The target was a cupin type-2 domain-containing protein with this sequence: MVARSDDRGSDPDTGVCKVSTHTDLPGPMHKLSSEVDGDVPAGMSLSVYDMPGGDRPVVPVEISHWSLAPGADSGDDEHGVRELWLIAAGRGEMTCGGRRLEVAAGDVVSIEPSQPHRLVNSGNQPVEVFSVWWTG

The starting binder was a nanobody with this sequence: QVQLQESGGGLVQAGGSLRLSCAASGTEDSLLSLGWYRQAPGKQREWVAGISSSGSAVYADFVKGRFTISRDNAKNTVFLQMNSLKPEDTAVYYCNRNGPGGLRGWYPWGKGTQVTVSS

The two are predicted to dock like this:
């Protein structure tokens, strides 16, 4: 317990830690920035977080946050990564590989690679989802 | 401003081989998680294969054992080696992110590269 400190990203000259300067590196804790994807279905919003490490990732997953307004439909998606959907708010009906599942806040759903999947917000409140995904 | 450029397509007889390339530019991060998608006439675009920034490869069932995805990180390029090609592999092949939003085009779609497999 040496490199972490409550004074947020301070990397003072303690003689214990990595050689770095305050101006070159984020502190021990920081919020991740994100990029908005504007090419999504109507009533949907999607942001993908910039994960630390760049071309040498130290976090083995990627994360996005997305939402659907009442009545909105995410449309189909399909990819080779493994994905979890963490339902943060609202409810909806998910389809994946031809199967249906109702989801609500607090649910965590696992999506197998290559399976077509989509979510429809059948409720009257926004649905908020965090996606966590990786190759494997 | 990531830009993706596909190349390497062509006309080949069934049983033949082709090697596709996807060159990425405009990236601060040289190691993108990229995948190949394809779209045949009258069909929806579908995922084919993907490769993580660390080099882990995954494949759709319909190409498993015939296609191999690989990457050259120094050239920021991803390849798809297609062997034992069948007429049903005929499509325009595109690359994009191997992940959520990839099918919709997380990065601007390139022009793709046409693969035509004659019987």
């Amino acid at each position: 317990m040496v490199a972490r400190s409550d004074d947020r990203g301070s990397d003072p000259d303690t003689g214990v830690c990595k050689v770095s300067t305050h101006t070159d590196l984020p502190g021990p804790m920081h919020k991740l920035s994100s990029e908005v994807d504007g090419d999504v279905p109507a009533g949907m919003s999607l942001s993908v977080y910039d994960m630390p490490g760049g071309d040498r990732p130290v976090v083995p997953v990627e994360i996005s946050h997305w939402s659907l307004a009442p009545g909105a439909d995410s449309g189909d998606d399909e990819h080779g990564v493994r994905e979890l959907w963490l339902i943060a708010a609202g409810r909806g009906e998910m389809t994946c590989g031809g199967r249906r599942l109702e989801v609500a806040a607090g649910d965590v759903v696992s999506i197998e690679p290559s399976q077509p999947h989509r979510l429809v917000n059948s409720g009257n409140q926004p649905v908020e989802v965090f996606s966590v995904w990786w190759t494997g | 401003q990531v830009q993706l450029q596909e190349s390497g397509g062509g006309l080949v007889q069934a049983g033949g081989s082709l090697r596709l390339s996807c060159a990425a530019s405009g990236t601060e991060d040289s190691l993108l998680s990229l995948g190949w998608y394809r779209q045949a006439p009258g069909k929806q675009r579908e995922w084919v294969a993907g490769i993580s920034s660390s080099g882990s490869a995954v494949y759709a069932d319909f190409v498993k054992g015939r296609f191999t995805i690989s990457r050259d990180n120094a050239k920021n390029t991803v390849f798809l080696q297609m062997n034992s090609l069948k007429p049903e592999d005929t499509a325009v092949y595109y690359c994009n992110r191997n992940g959520p939003g990839g099918l919709r085009g997380w990065y601007p779609w390139g022009k793709g590269t046409q693969v035509t497999v004659s019987s």

The site combined strand residues, including target V48 and W133, with surrounding loops, notably the acidic stretch around target D77. The nanobody reached it mainly through CDR3, helped by CDR1, CDR2 and framework W47. We number each chain sequentially, without an antibody scheme, and any residue not marked as the target's belongs to the binder.

Every structure and binding effect here was predicted by a model, and none is an experimental finding. Each design was built on, and compared with, the best one so far, which we call the template.

## Design 1

Changing S to Y at position 30 and N to K at position 98 was predicted to be strongly deleterious. The model could no longer place the binder reliably. S30, in CDR1, had no lasting contact, but N98, in CDR3, had hydrogen-bonded to the backbone of target G80, a link the longer lysine may not reproduce.

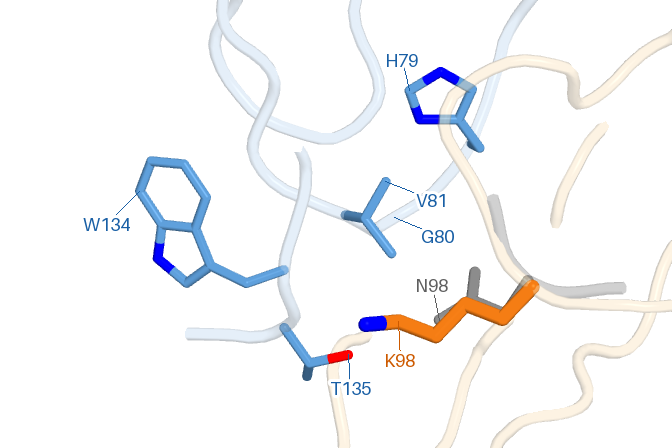
N to K at 98, overlaid on the earlier pose near target G80 and V81, with the old side chain gray, the new one orange and target residues blue. Here and below, any dashes link polar atoms that lie close in one sampled model; some don't hold up in repeat predictions, and the text doesn't count them.

## Design 2

With V to N at position 58, P to M at 100 and W to H at 106, predicted affinity was far lower. No dependable pose emerged. V58, in CDR2, had rested on target G80, P100 on target H79 and W133, and W106 on target D37, L46 and V48. Three packing contacts changed together, so none can be singled out.

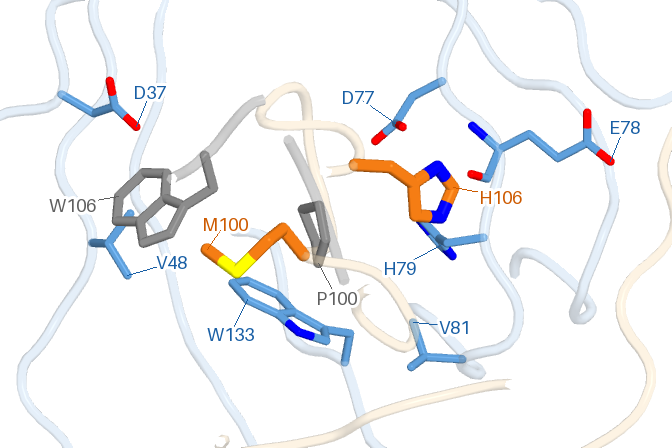
P to M at 100 and W to H at 106, with target V48, H79 and W133.

## Design 3

Next came V to L at position 58, R to P at 97 and L to N at 103, and the model judged binding much less likely. The binding mode became uncertain. In CDR3, R97 had lain against target W133 and L103 against target D77. Proline restricts the backbone and might have distorted the base of the loop.

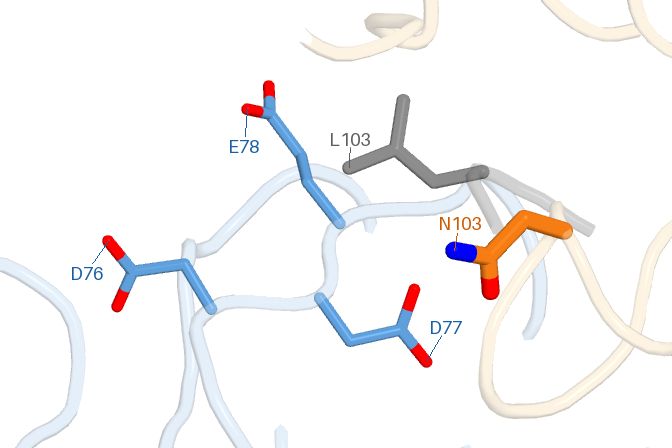
L to N at 103, beside target D76, D77 and E78.

## Design 4

R to L at position 97 with P to A at 100 was expected to give a much weaker binder. The complex could not be modelled with confidence. Both original residues had touched target W133, and shrinking them perhaps left its ring poorly covered.

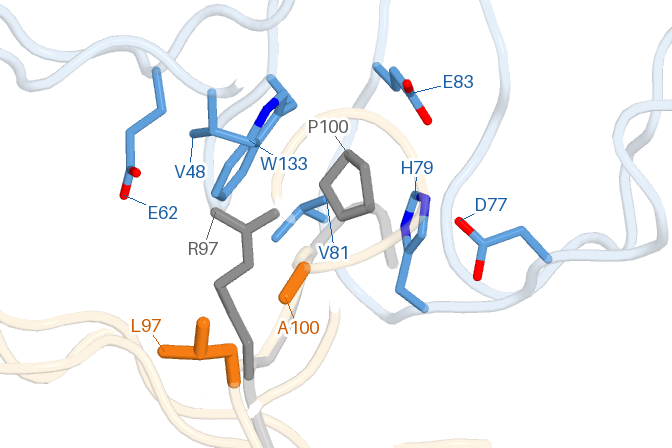
R to L at 97 and P to A at 100, overlaid on the earlier pose near target E62, H79 and W133.

## Design 5

Three CDR3 substitutions, G to L at position 99, P to K at 100 and L to I at 103, were predicted to weaken binding greatly. The model found no convincing placement. G99 had only grazed target H79, V81 and W133. Leucine there might have crowded the loop just as it lost its rigid proline.

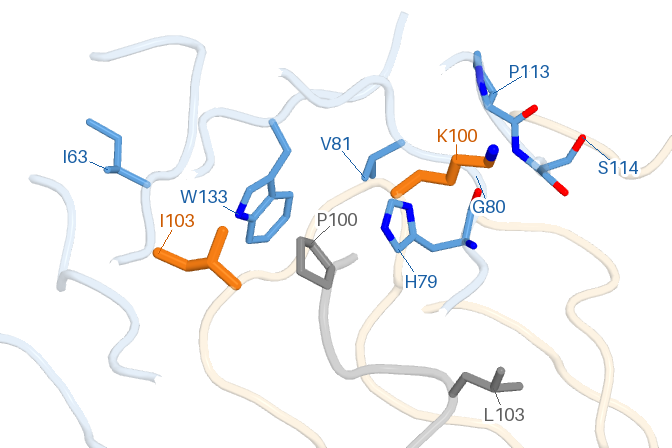
P to K at 100 and L to I at 103, overlaid on the earlier pose near target H79 and W133.

## Design 6

For S to R at position 33 with L to I at 103, predicted affinity fell steeply. The pose was unreliable, and the old contacts explain little: S33, in CDR1, had none that persisted, and L103 lay against target D77. The starting nanobody remained the template.

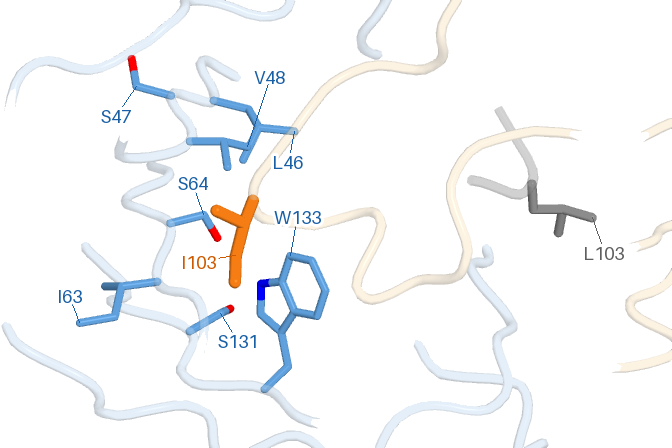
L to I at 103, overlaid on the earlier pose near target L46, V48 and W133.

## Design 7

N to D at position 98 with W to L at 106 was predicted to be beneficial, and became the template. D98 kept the hydrogen bond to the backbone of target G80 and also packed against it. The smaller L106 retained target D37 and V48 but not L46.

The pose shifted. R97 formed a salt bridge with target E62, L103 moved from target D77 to W133, and the G105 backbone bonded to target D37, while W47 lost its bond to target E78. This reseating may explain the gain, though neither substitution was tested alone.

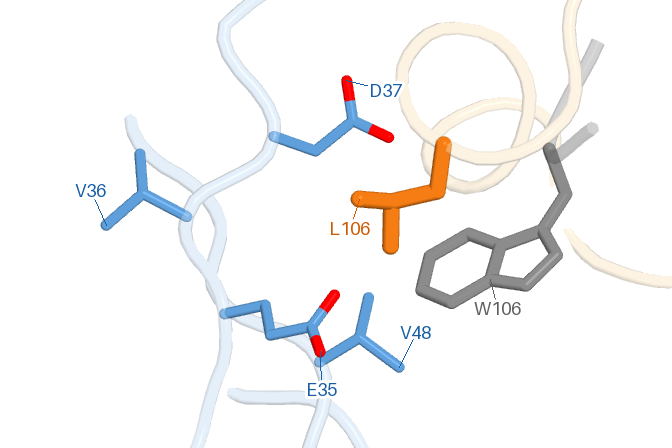
W to L at 106, with the old binder overlaid on the new pose near target E35, D37 and V48.

## Design 8

With G to R at position 101 and L to M at 103, the nanobody was predicted to bind more tightly, and both were carried forward. G101 had offered only a backbone hydrogen bond to target D77. Arginine kept it, packed on target P41 and bonded to the backbone of target S74 and D76. Its long, positive side chain plausibly suited this acidic loop.

M103 stayed on target W133 and exchanged target V48 for E62. D98 gained a bond to the backbone of target V81, although G105 lost its bond to target D37.

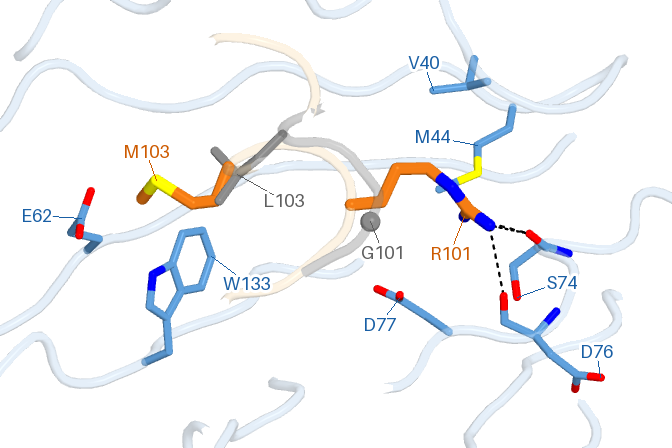
G to R at 101 and L to M at 103, with target E62, S74, D76, D77 and W133.

## Design 9

A single substitution, G to S at position 99, raised predicted affinity and entered the template. Like glycine, serine only brushed target H79 and V81, now also grazing target W133. Elsewhere, S33 gained a hydrogen bond to the backbone of target T135. The benefit was probably indirect, perhaps from a less flexible CDR3.

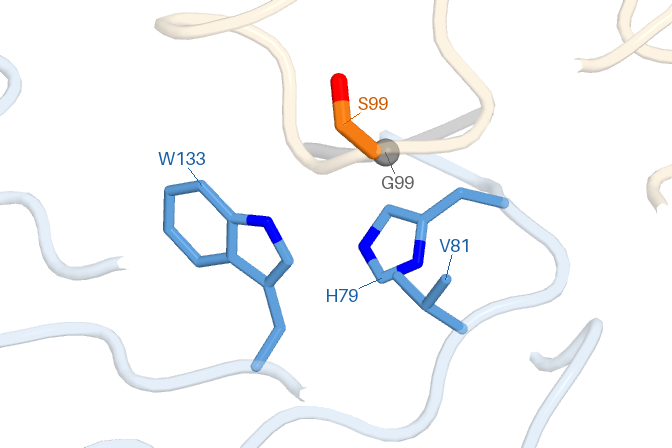
G to S at 99, near target H79, V81 and W133.

## Design 10

D back to N at position 98, with P to N at 100, was predicted to be highly deleterious. N100 kept proline's packing on target H79, E83 and W133, and even added a hydrogen bond to target E83. But N98 bonded to target T135 instead of the backbone of target G80 and V81. The pose moved, and W47 slipped off target E78 and H79. The new bonds apparently did not make up for those losses.

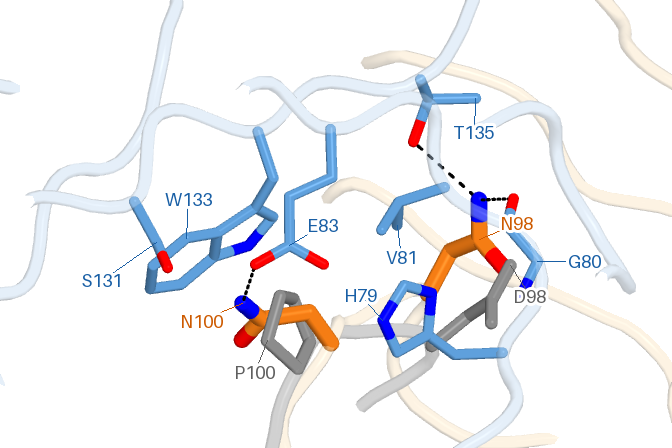
D to N at 98 and P to N at 100, with target G80, V81, E83 and T135.

## Design 11

S to A at position 33 with S to V at 99 was less likely to bind, by the model. Alanine lacked the hydroxyl that had bonded to the backbone of target T135, and valine still made only glancing contacts. S53, in CDR2, lost both its hydrogen bonds to target T135, and D98 lost its bond to target V81.

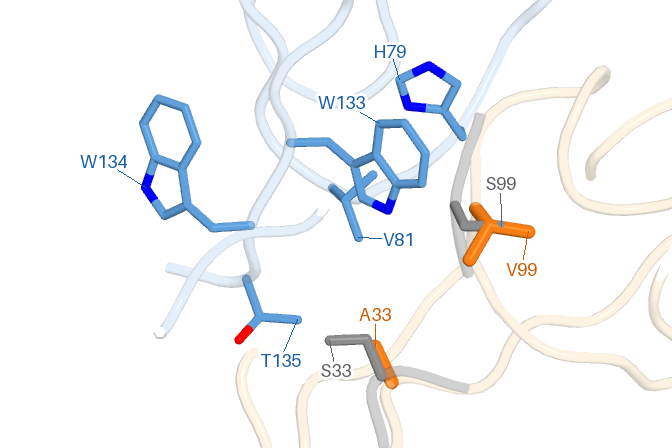
S to A at 33 and S to V at 99, near target V81, W133 and T135.

## Design 12

Pairing V to T at position 58 with S to V at 99 gave lower predicted affinity. The more polar T58 kept target G80 but lost P113. V99 packed on target W133, yet S33 and S53 both lost their bonds to target T135, this time with position 33 untouched.

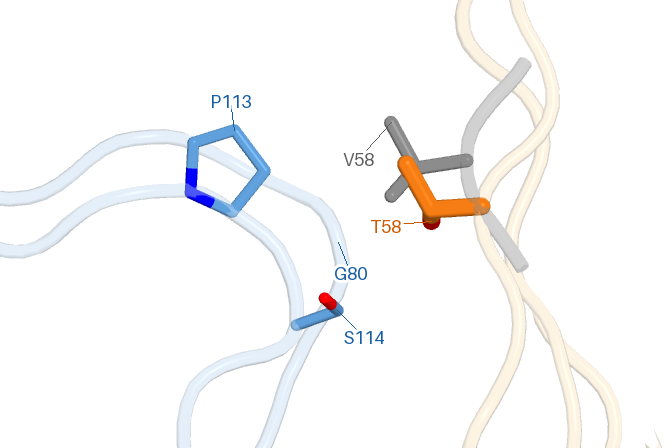
V to T at 58, with target G80, P113 and S114.

## Design 13

S to E at position 33, V to T at 58 and S to V at 99 were expected to make a weaker binder. E33 packed on target V81 and T135 without serine's hydrogen bond, while T58 and V99 behaved as before. The R97 salt bridge disappeared, as did the S53 bonds to target T135. All three designs with V99 lost those S53 bonds, suggesting that its branched side chain disturbed the fit.

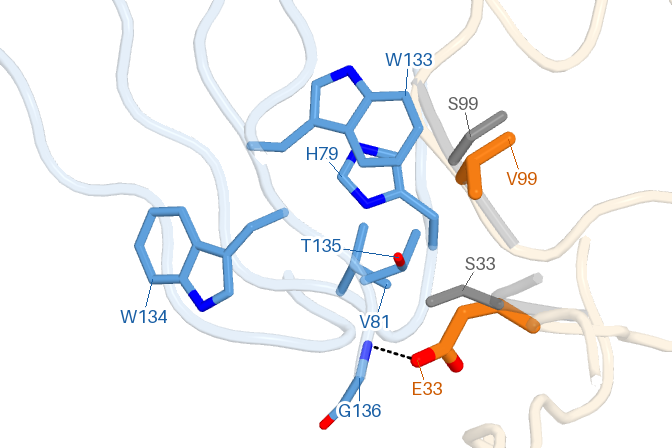
S to E at 33 and S to V at 99, near target V81, W133 and T135.

## Design 14

L to F at position 31 with A to P at 57 was predicted to be neutral, so the template stood. In CDR1, phenylalanine reached target P57, where leucine had no lasting contact. Position 57, in CDR2, stayed off the target. S53 lost its backbone-to-backbone bond with target T135, possibly cancelling the new packing.

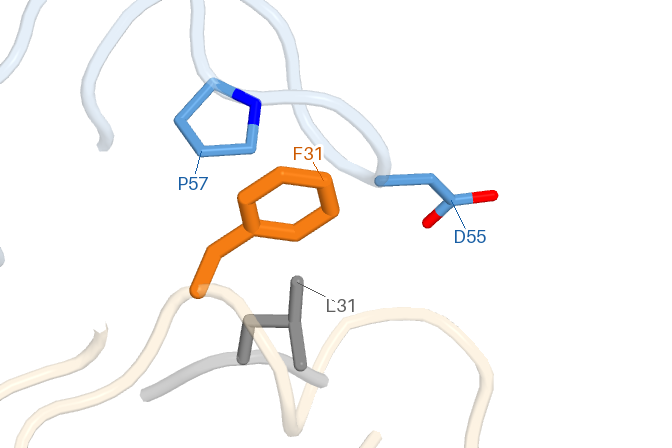
L to F at 31, with target D55 and P57.

## Design 15

With S to T at position 52 and P to R at 100, binding was predicted to be far weaker. No trustworthy pose remained. S52, in CDR2, had sat against target G136, and P100 against target H79, E83 and W133. A nearby acidic residue was seemingly not enough to make arginine suitable here.

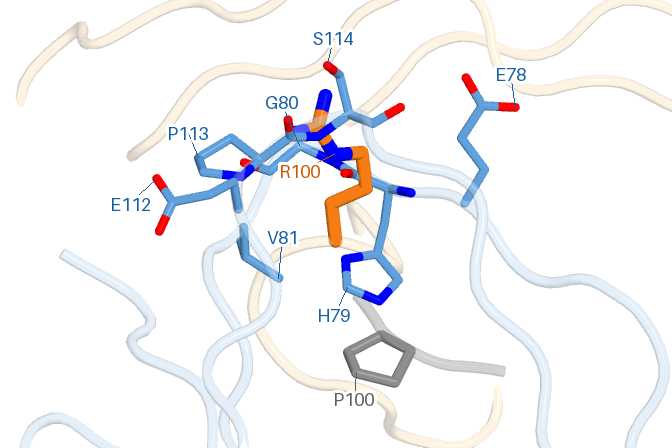
P to R at 100, overlaid on the earlier pose near target E78, H79 and V81.

## Design 16

Three CDR1 substitutions, D to I at position 29, L to F at 31 and S to A at 33, were expected to give a stronger binder, and this became the template. F31 packed on target R56 and P57, and its backbone hydrogen-bonded to target T135. A33 replaced serine's bond to that threonine with packing.

I29 made no lasting contact, but removing an aspartate near target D55 may have eased repulsion. L106 regained target D37, while M103 left target E62. F31 and A33 had each appeared without a net predicted gain, so context probably mattered.

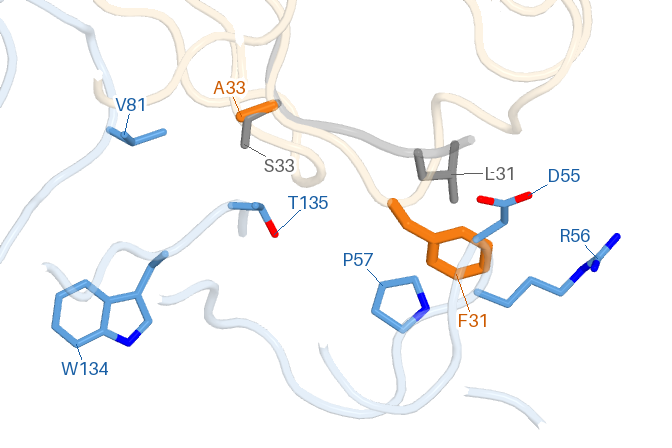
L to F at 31 and S to A at 33, with target R56, P57 and T135.

## Design 17

S to N at position 52, P to V at 100 and R to H at 101 lowered predicted affinity sharply. N52 and V100 kept their predecessors' contacts. Histidine retained the backbone bond to target D77 and found target S64, W66 and W133, but lost arginine's bonds to target S74 and D76. R104 also lost its salt bridge with target D77. A weaker hold on the acidic loop may have contributed.

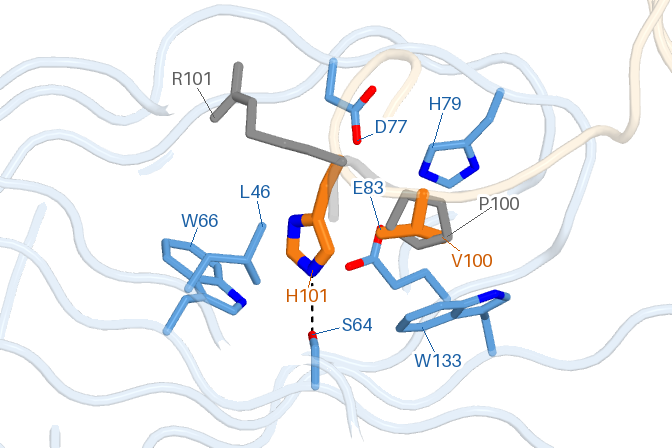
P to V at 100 and R to H at 101, with target S64, W66, D77 and W133.

## Design 18

R to Y at position 97 with D to L at 98 was much less likely to bind, according to the model. Tyrosine lost the salt bridge with target E62 and made no lasting contact. Leucine packed on target G80 and V81, but its side chain could not hydrogen-bond to their backbone. F31 and S53 each lost a bond to target T135 as well.

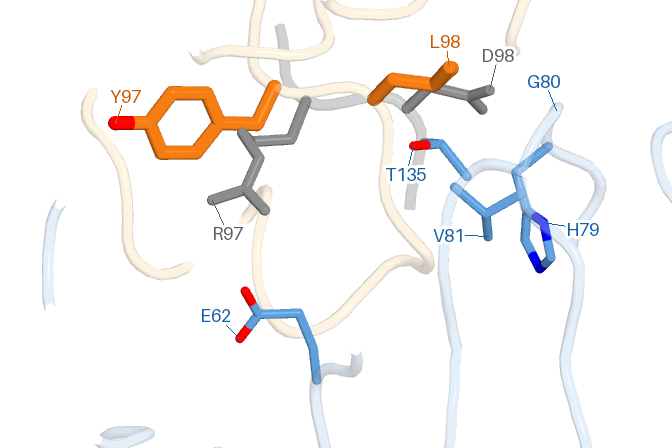
R to Y at 97 and D to L at 98, with target E62, G80 and V81.

## What this target wants

Design 16 was the best overall, with a confidently modelled interface and far higher predicted affinity than the start. It carried I29, F31, A33, D98, S99, R101, M103 and L106.

Its sequence was: QVQLQESGGGLVQAGGSLRLSCAASGTEISFLALGWYRQAPGKQREWVAGISSSGSAVYADFVKGRFTISRDNAKNTVFLQMNSLKPEDTAVYYCNRDSPRGMRGLYPWGKGTQVTVSS

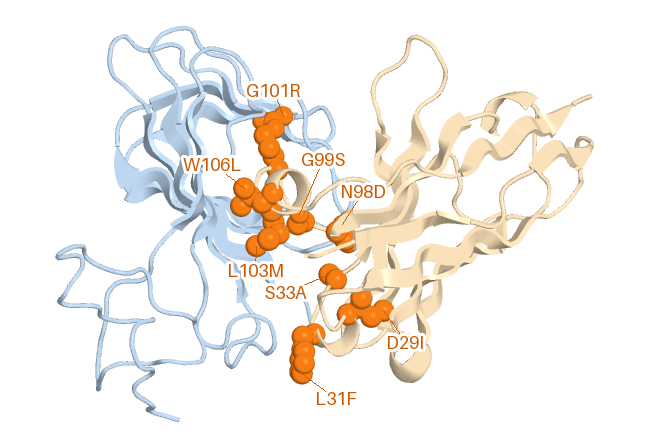
The final complex, with the target pale blue, the binder pale orange and the side chains that differ from the start as orange spheres.

The predictions favored a CDR3 with well-placed charges: R97 against target E62, R101 and R104 along the loop around target D77, and D98 bonding to the backbone of target G80 and V81. They also favored nonpolar packing, with P100 and M103 on target W133, L106 on target V48, and a small serine at 99. Outside CDR3, aromatic F31 covered target R56 and P57, A33 and S53 held target T135, and W47 and V58 rested around target G80.

The model's results argued against valine at 99 and against giving up the polar anchors at 97, 98 and 101. Every design that replaced P100 was predicted to bind far more weakly, even when its contacts survived. Only the serine at 99 was tested alone, however, so these preferences are mostly inferences from combined substitutions.